The target is a single-stranded DNA-binding protein from Actinokineospora, possibly just one domain of it.

Target sequence: MFETLVTMAGRLVDDPVQRRTGDGTVWARFRLVSTERRYDAEIADWVDGNVMFVSVHCWRTVGRNALSTLKRNDPVIVHGRMRIYGQTTELADNRDVQIDAYHLGLDLSRCDDVVRSAATEHAALAAVA

Starting binder sequence: SAELARRLAPMTFEEAKAAMNRFNDELLEFLDRMEAKNGRGEPPSPEDVALRRRFAELPPIYDRSDDDHERERRRQRRRQQQ

Structure prediction before any mutation:
């Protein structure tokens, strides 16, 4: 089976939520929204295009750090395996898009102020370890 | 188009953030409802399908200026320190 690898930039729709599998393994989930940019010749500027929204699933270290670091509206880049869940019926399609995150990071090109006083941000990160 | 130009009209940082949070809240409610339906094997209604399409077609129009980014950075630092 070929896995589908994707890279997506977007913003968190919610704070990451802790979840557990049936066997007790802890993971984190958040929803991500990403907007295509396209050029609009009428106004001679870039505008938002179609919106994509996906669930991002984070395991082990990525999950722990997402829970302690990320918040609603934070801009991120995620790279991982795309999976599609749900069923298609004759009447409707309720399939959800999911990314199992292999790599996840703040999108510094759009992030609110990761340039911080070293003491304040270091203490916050150390406290969650 | 005129609709896009209207959506790109300048917004204060607070107005843009409020609009993003309203969009987020509505989208989360919808996504949670759809996830629950998937979990019990219930198909989406025609209204659900229409709403999914609407979310996909009417994105938030937030694009920060340097000044707006500075205001957001101050708020993010304050929240992180709490």
């Amino acid at each position: 089976m070929f896995e589908t690898l994707v890279t997506m930039a977007g913003r968190l729709v919610d704070d990451p939520v802790q979840r557990r599998t049936g066997d007790g393994t802890v993971w984190a989930r958040f929803r991500l929204v990403s907007t295509e940019r396209r050029y609009d010749a009428e106004i001679a500027d870039w505008v938002d295009g179609n919106v994509m929204f996906v669930s991002v699933h984070c395991w082990r270290t990525v999950g722990r750090n997402a829970l302690s670091t990320l918040k609603r509206n934070d801009p991120v880049i995620v790279h991982g395996r795309m999976r599609i869940y749900g069923q298609t019926t004759e009447l409707a399609d309720n399939r959800d898009v999911q990314i199992d995150a292999y790599h996840l990071g703040l999108d510094l090109s759009r992030c609110d102020d990761v340039v911080r006083s070293a003491a304040t941000e270091h203490a916050a990160l150390a406290a969650v370890a | 188009s005129a609709e896009l130009a209207r959506r790109l009209a300048p917004m204060t940082f607070e107005e843009a953030k409020a609009a993003m949070n309203r969009f987020n809240d509505e989208l989360l409610e919808f996504l949670d409802r759809m996830e629950a339906k998937n979990g019990r094997g219930e198909p989406p209604s025609p209204e659900d399908v229409a709403l999914r399409r609407r979310f996909a077609e009417l994105p938030p129009i937030y694009d920060r200026s340097d000044d707006d980014h500075e205001r957001e950075r101050r708020r993010q630092r304050r929240r992180q320190q709490q």

Every structure and outcome here is a computed prediction, not an experimental measurement.

How would the binder mutations N24Y and D66W change the interaction with the target? They are predicted to strengthen it. On helix 2, Y24 keeps the asparagine's contact with target V13 and hydrogen bond to N73, and adds packing against R72 and N73. W66, on helix 3, only grazes target R11 and N73. The broader tyrosine plausibly helps, but the pose also shifts and neither mutation is isolated. This variant becomes the parent, the design on which further mutations are made.

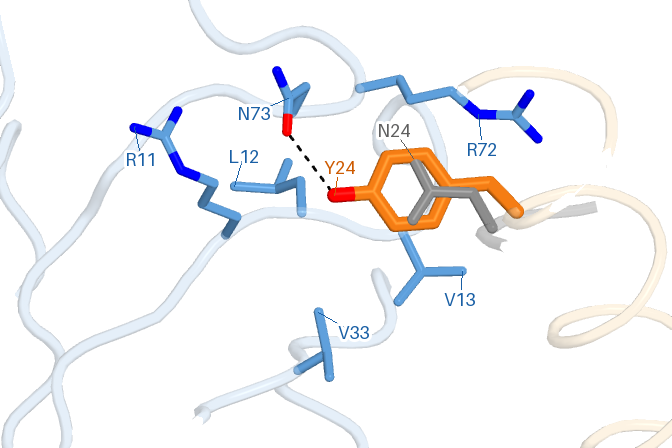
N24Y near target V13, R72 and N73, with the old side chain gray, the new one orange and target residues blue. Here and below, any dashes link polar atoms that lie close in one sampled model; a bond that most other predictions lack is treated as absent in the text.

Is binding increased, decreased or unchanged by N21E? Decreased, the prediction says. On helix 2, N21 hydrogen-bonds to target R72, including through the backbone. Glutamate hardly reaches that arginine, so an opposite charge apparently cannot replace well-placed hydrogen bonds.

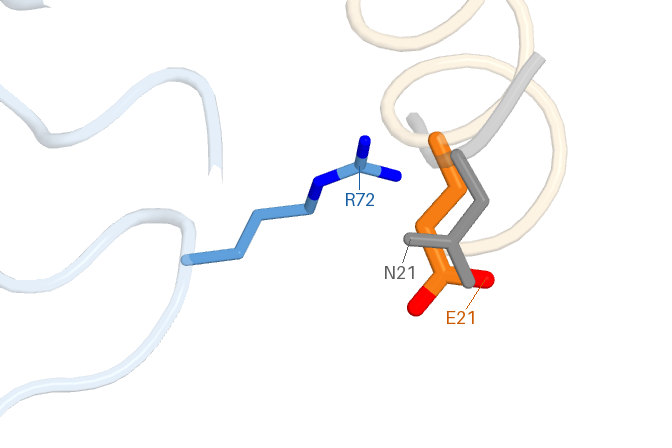
N21E beside target R72.

Does the D32W variant show enhanced affinity over the parent? No, predicted affinity is greatly diminished. D32, on helix 2, forms a salt bridge with target R31. Tryptophan removes the charge and adds bulk, either of which could explain why no reliable pose emerges.

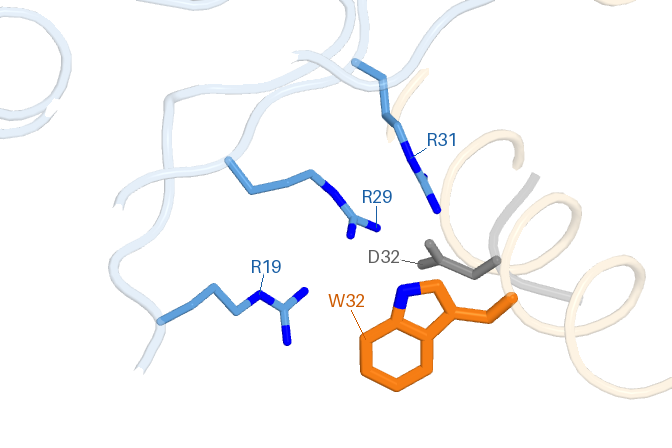
D32W laid onto the parent's pose, near target R19, R29 and R31.

Any binding penalty from D32W with N38K? Yes, a large predicted one, with no dependable pose. In the parent, N38 on helix 2 hydrogen-bonds to target Q87, N94 and D96. Since D32W is very damaging alone, the lysine's effect stays unknown.

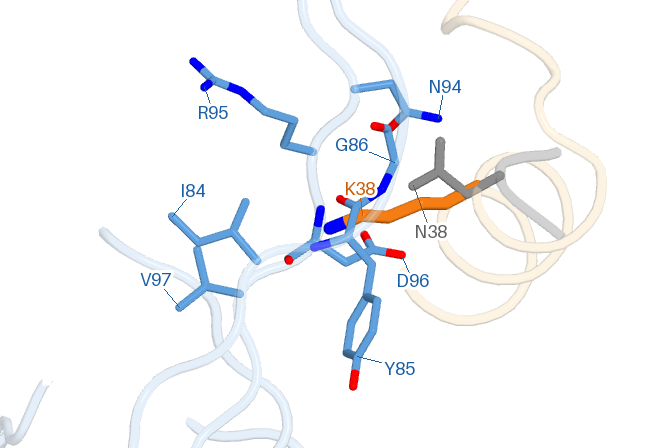
N38K laid onto the parent's pose, near target G86, N94 and D96.

Can the variant with E15Q and N38F out-bind the parent? No, it is expected to fall short. Binder position 15 has no lasting target contact either way. Phenylalanine cannot make N38's side-chain hydrogen bonds and loses steady contact as the pose shifts, making it the likelier cause.

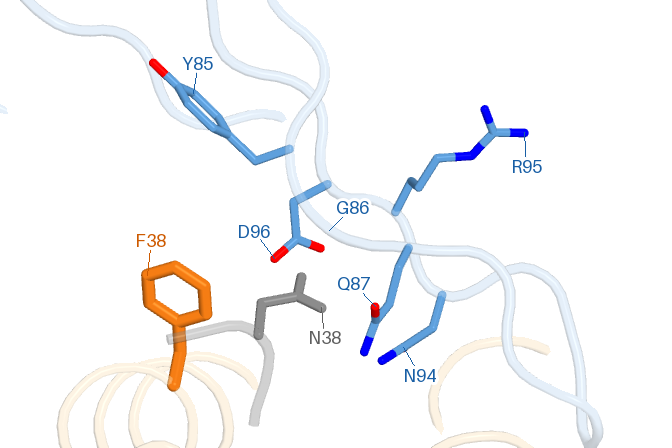
N38F near target Q87, N94 and D96.

How would N21R, Y24P and D67E change the interaction? They would greatly weaken it in the model, leaving the pose uncertain. Proline removes Y24's ring and may distort helix 2, while R21 puts a positive charge by target R72. D67, on helix 3, only skims target R11 in this parent. The blame cannot be divided.

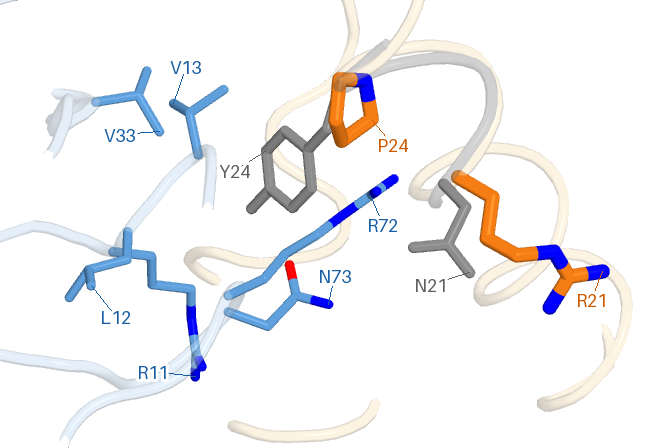
Y24P and N21R near target V13, R72 and N73.

Do L27W, G41Y and R74Y increase binding, decrease it or leave it unchanged? The prediction is a sharp decrease, without a trustworthy pose. In the parent, L27 on helix 2 nestles against target V13 and F53, the backbone of loop residue G41 hydrogen-bonds to target Q87, and R74 on helix 3 pairs with target D112. Crowding or the lost charge could each be responsible.

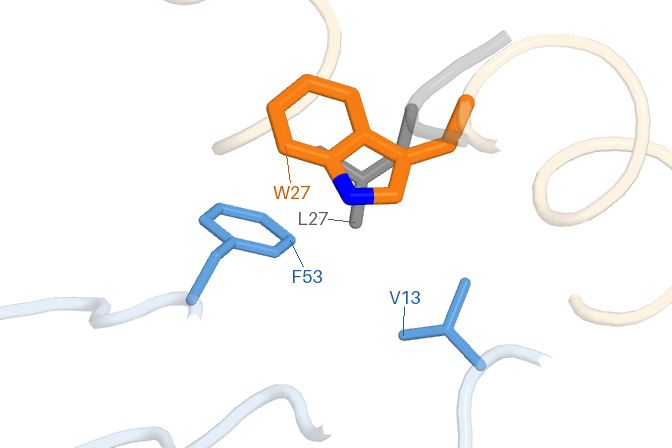
L27W beside target V13 and F53.

Does the E70Q variant show enhanced affinity? Yes, predicted affinity is enhanced. E70, on helix 3, sits close to the similarly charged target D112. Neutral glutamine makes little contact there but probably relieves repulsion, and binder R74 gains a hydrogen bond to D112's backbone. This variant is the new parent.

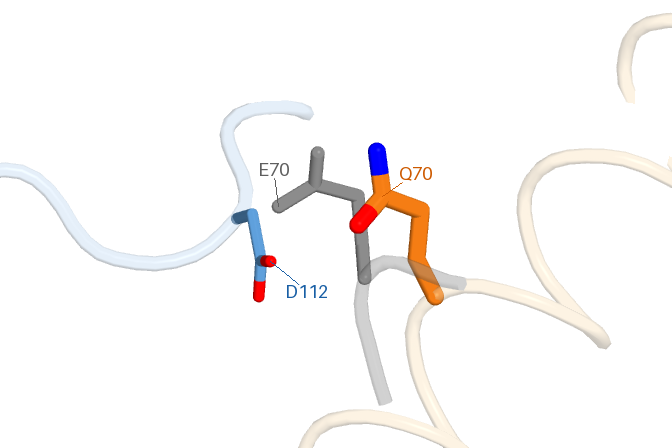
E70Q beside target D112.

Any binding penalty from P44A, P46E and P59Y? None; they bring a large predicted bonus. In the loop, A44 still touches target N94 but no longer A92. Position 46, on helix 3, has no steady contact before or after. Further along, P59 lies against target V33 and V51, whereas Y59 covers V33 and T35, and binder A56 now packs against V51. Removing prolines may also let helix 3 settle, though no mutation earns sole credit. All three are carried forward.

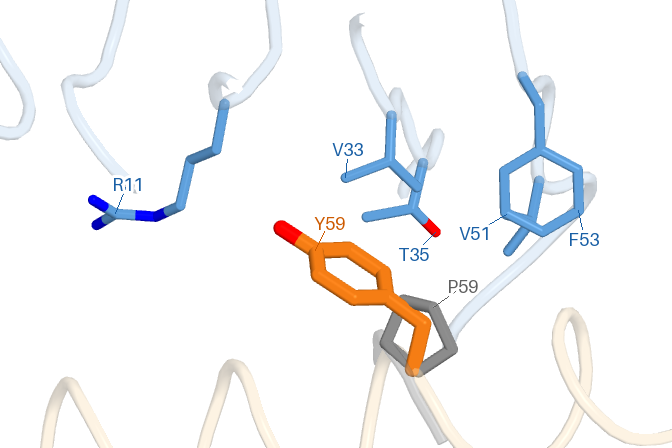
P59Y near target V33, T35 and V51.

Can the D32E variant out-bind this parent? No, the model has them roughly tied. The longer acid keeps the salt bridge with target R31, suggesting that charge matters more than exact reach. The parent keeps D32.

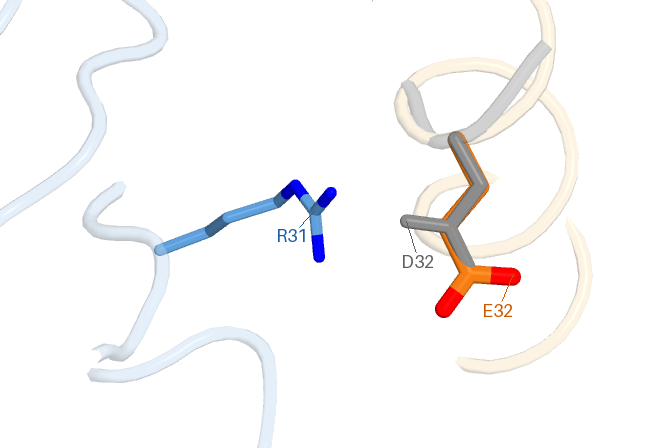
D32E beside target R31.

How would M20F change the interaction? It is predicted to weaken it greatly. On helix 2, M20 just brushes target N73, and F20 just brushes R72. However, binder Y24 loses its hold on N73, and binder N21 its backbone hydrogen bond to R72. The rigid ring seems to disturb its neighbors.

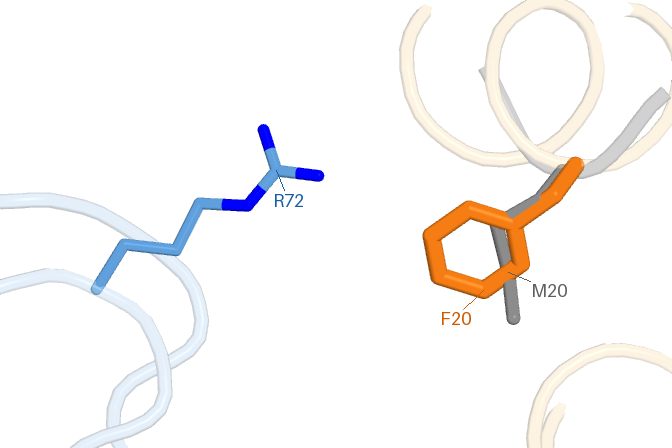
M20F near target R72, with the old binder laid onto the new pose.

Is binding increased, decreased or unchanged by K37Q and Y59E? Decreased, as modelled. On helix 2, position 37 loses a faint contact with target N94. E59 trades tyrosine's packing for a hydrogen bond to target T35 and a salt bridge with R110. The pose shifts and binder N38 loses hydrogen bonds to N94's backbone and D96, which may outweigh those gains.

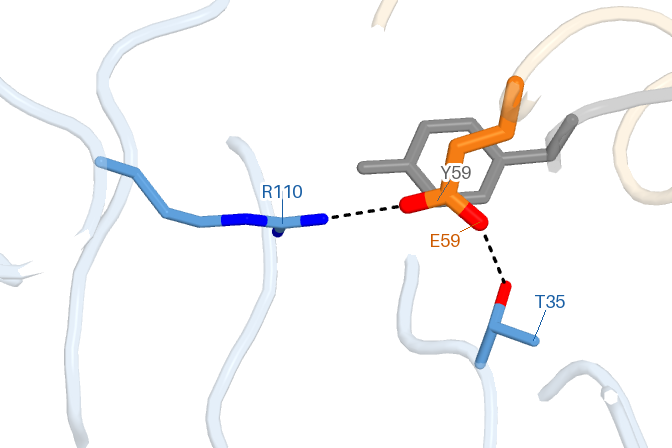
Y59E near target T35 and R110, with the old binder laid onto the new pose.

Does the variant with K37N and R77K show enhanced affinity? No, computed affinity is much diminished. N37 has no steady contact. On helix 3, R77 bridges target D112 and D113, while lysine holds only D113, perhaps because it lacks arginine's broad charged tip. Binder N38 also loses its bond to target N94's backbone, so the cause may be shared.

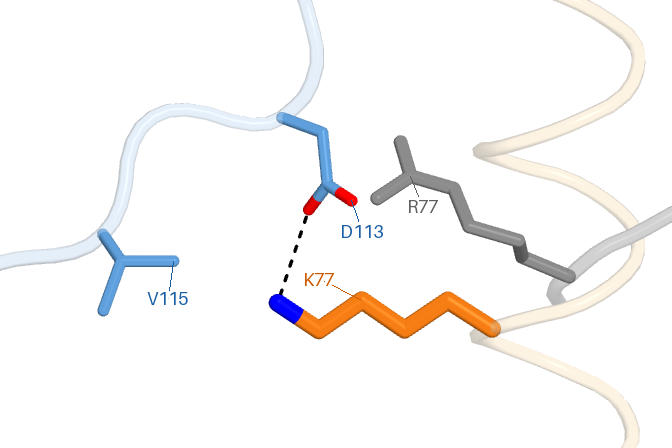
R77K near target D113 and V115, with the old binder laid onto the new pose.

Any binding penalty from Y24G, L28F and E42D? Yes, a heavy one is predicted. Glycine gives up Y24's packing and its hydrogen bond to target N73, and may loosen helix 2. One turn along, F28 retains leucine's contact with target D14 but not V13. Loop position 42 stays marginal. Uncovering V13 from two sides is a plausible explanation.

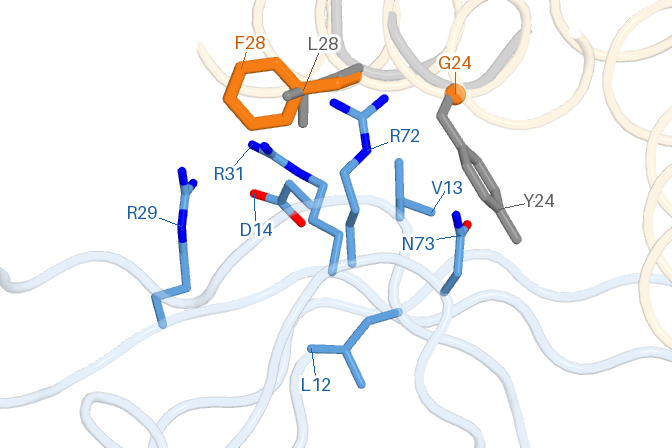
Y24G and L28F near target V13, D14, R72 and N73.

Can the variant with G41K and Y59W out-bind the parent? No, a near tie is expected. K41 rests against target Q87 in place of glycine's backbone hydrogen bond. W59 keeps target V33 and exchanges T35 for R11 and V51. Another large aromatic seems acceptable here, unless opposing effects cancel. Neither mutation is kept.

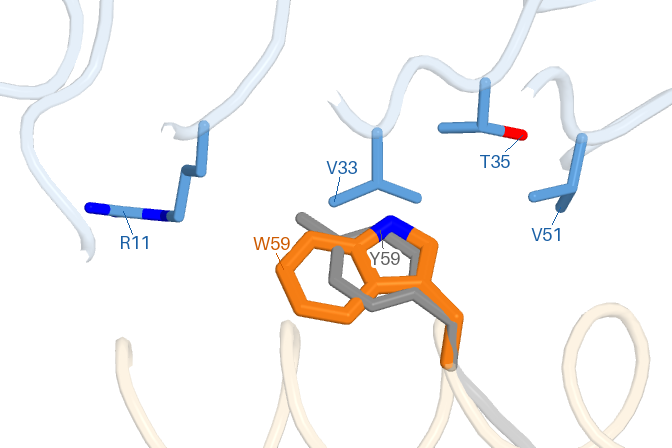
Y59W near target R11, V33, T35 and V51.

How would L27Q and Y59E change the interaction? They would weaken it severely, by prediction. Polar Q27 keeps target F53 but lets go of V13, and binder Y24 loses target N73. This time E59 lies against target V33, V51 and F53 with no salt bridge. Both mutations put polar groups on greasy surfaces, probably a poor match.

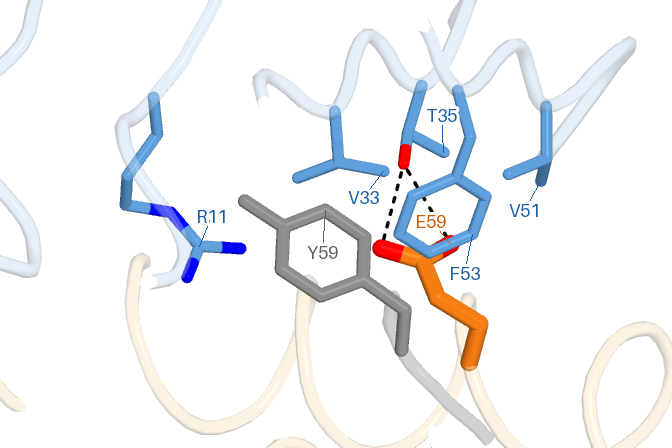
Y59E near target V33, V51 and F53.

Do N38F, Y59F and P60L increase binding, decrease it or leave it unchanged? Modelled binding decreases steeply. F38 now packs against target G86, Q87 and D96, but without asparagine's hydrogen bonds. F59 swaps target T35 for F53, while L60 adds T35 to proline's contacts with D48 and V51. Binder Y24 also loses target V13 and its bond to N73. The new packing apparently cannot offset these losses.

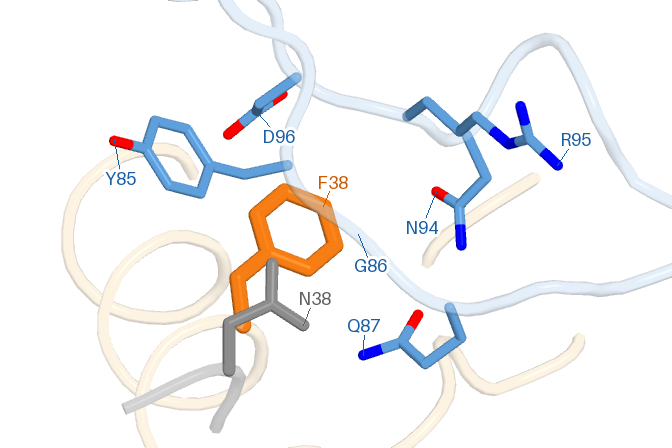
N38F near target G86, Q87, N94 and D96.

Does the M34L variant show enhanced affinity? No, predicted affinity is comparable. On helix 2, M34 leans on target N94, which leucine scarcely reaches. Binder N38 loses its bond to N94's backbone, so neither contact seems essential. The parent stands.

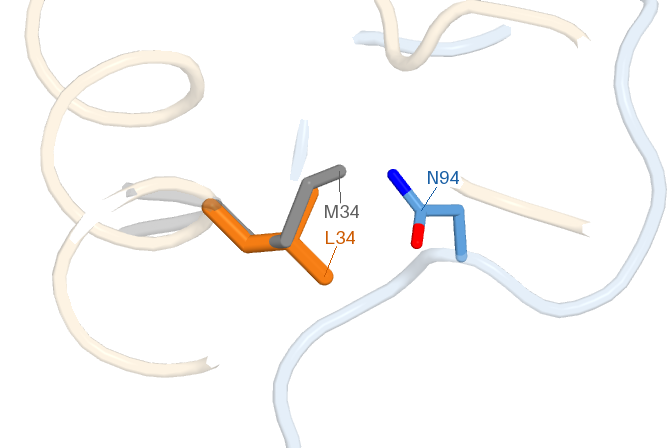
M34L beside target N94.

Any binding penalty from L27M, L31V and R73S? Yes, the computed penalty is large. M27 holds target F53 but loses V13. Binder L31, on helix 2, packs against target R31 and F53, whereas the shorter valine only grazes R31. Binder position 73 has no lasting contact either way. Thinner hydrophobic packing is the likely cause.

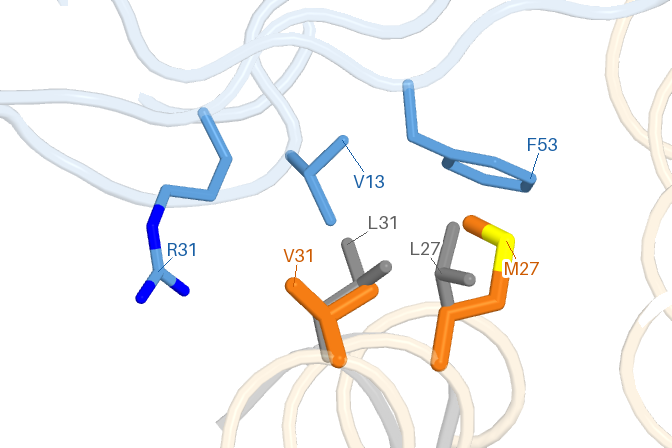
L27M and L31V near target V13, R31 and F53.

Which design is best overall? The one carrying N24Y, P44A, P46E, P59Y, D66W and E70Q, which is predicted to bind far better than the start and has a confidently modelled interface.

Final binder sequence: SAELARRLAPMTFEEAKAAMNRFYDELLEFLDRMEAKNGRGEPASEEDVALRRRFAELYPIYDRSWDDHQRERRRQRRRQQQ

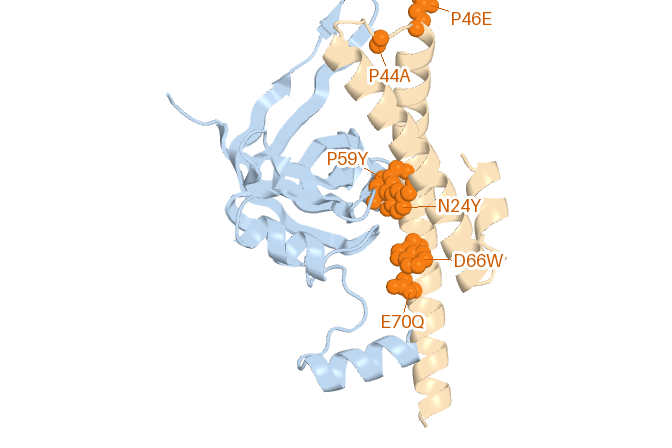
The final complex, with the target pale blue, the binder pale orange and side chains that differ from the start as orange spheres.

What does this target want from a binder? On helix 2, the predictions favor leucines at 27, 28 and 31, which together cover target V13 and F53, and a tyrosine at 24 reaching V13, R72 and N73. They favor asparagine at 21 to hydrogen-bond with target R72, and at 38 for target N94 and D96. Position 32 suits either acid facing target R31, while binder D25 pairs with target R72 and binder E35 with target R29 and R31.

On helix 3, the predictions favor tyrosine or tryptophan at 59 over target V33. Binder D63 and D67 pair with target R11 and R110, while the target's acidic D112 and D113 are best met by arginines at 74 and 77 and a neutral residue at 70.

The predictions argue against bulky aromatics at binder positions 20 and 32, and against glutamate at 21 or 70. On the weaker evidence of combined mutations, they also disfavor phenylalanine at 38, glutamate at 59, proline or glycine at 24, and replacing the three leucines.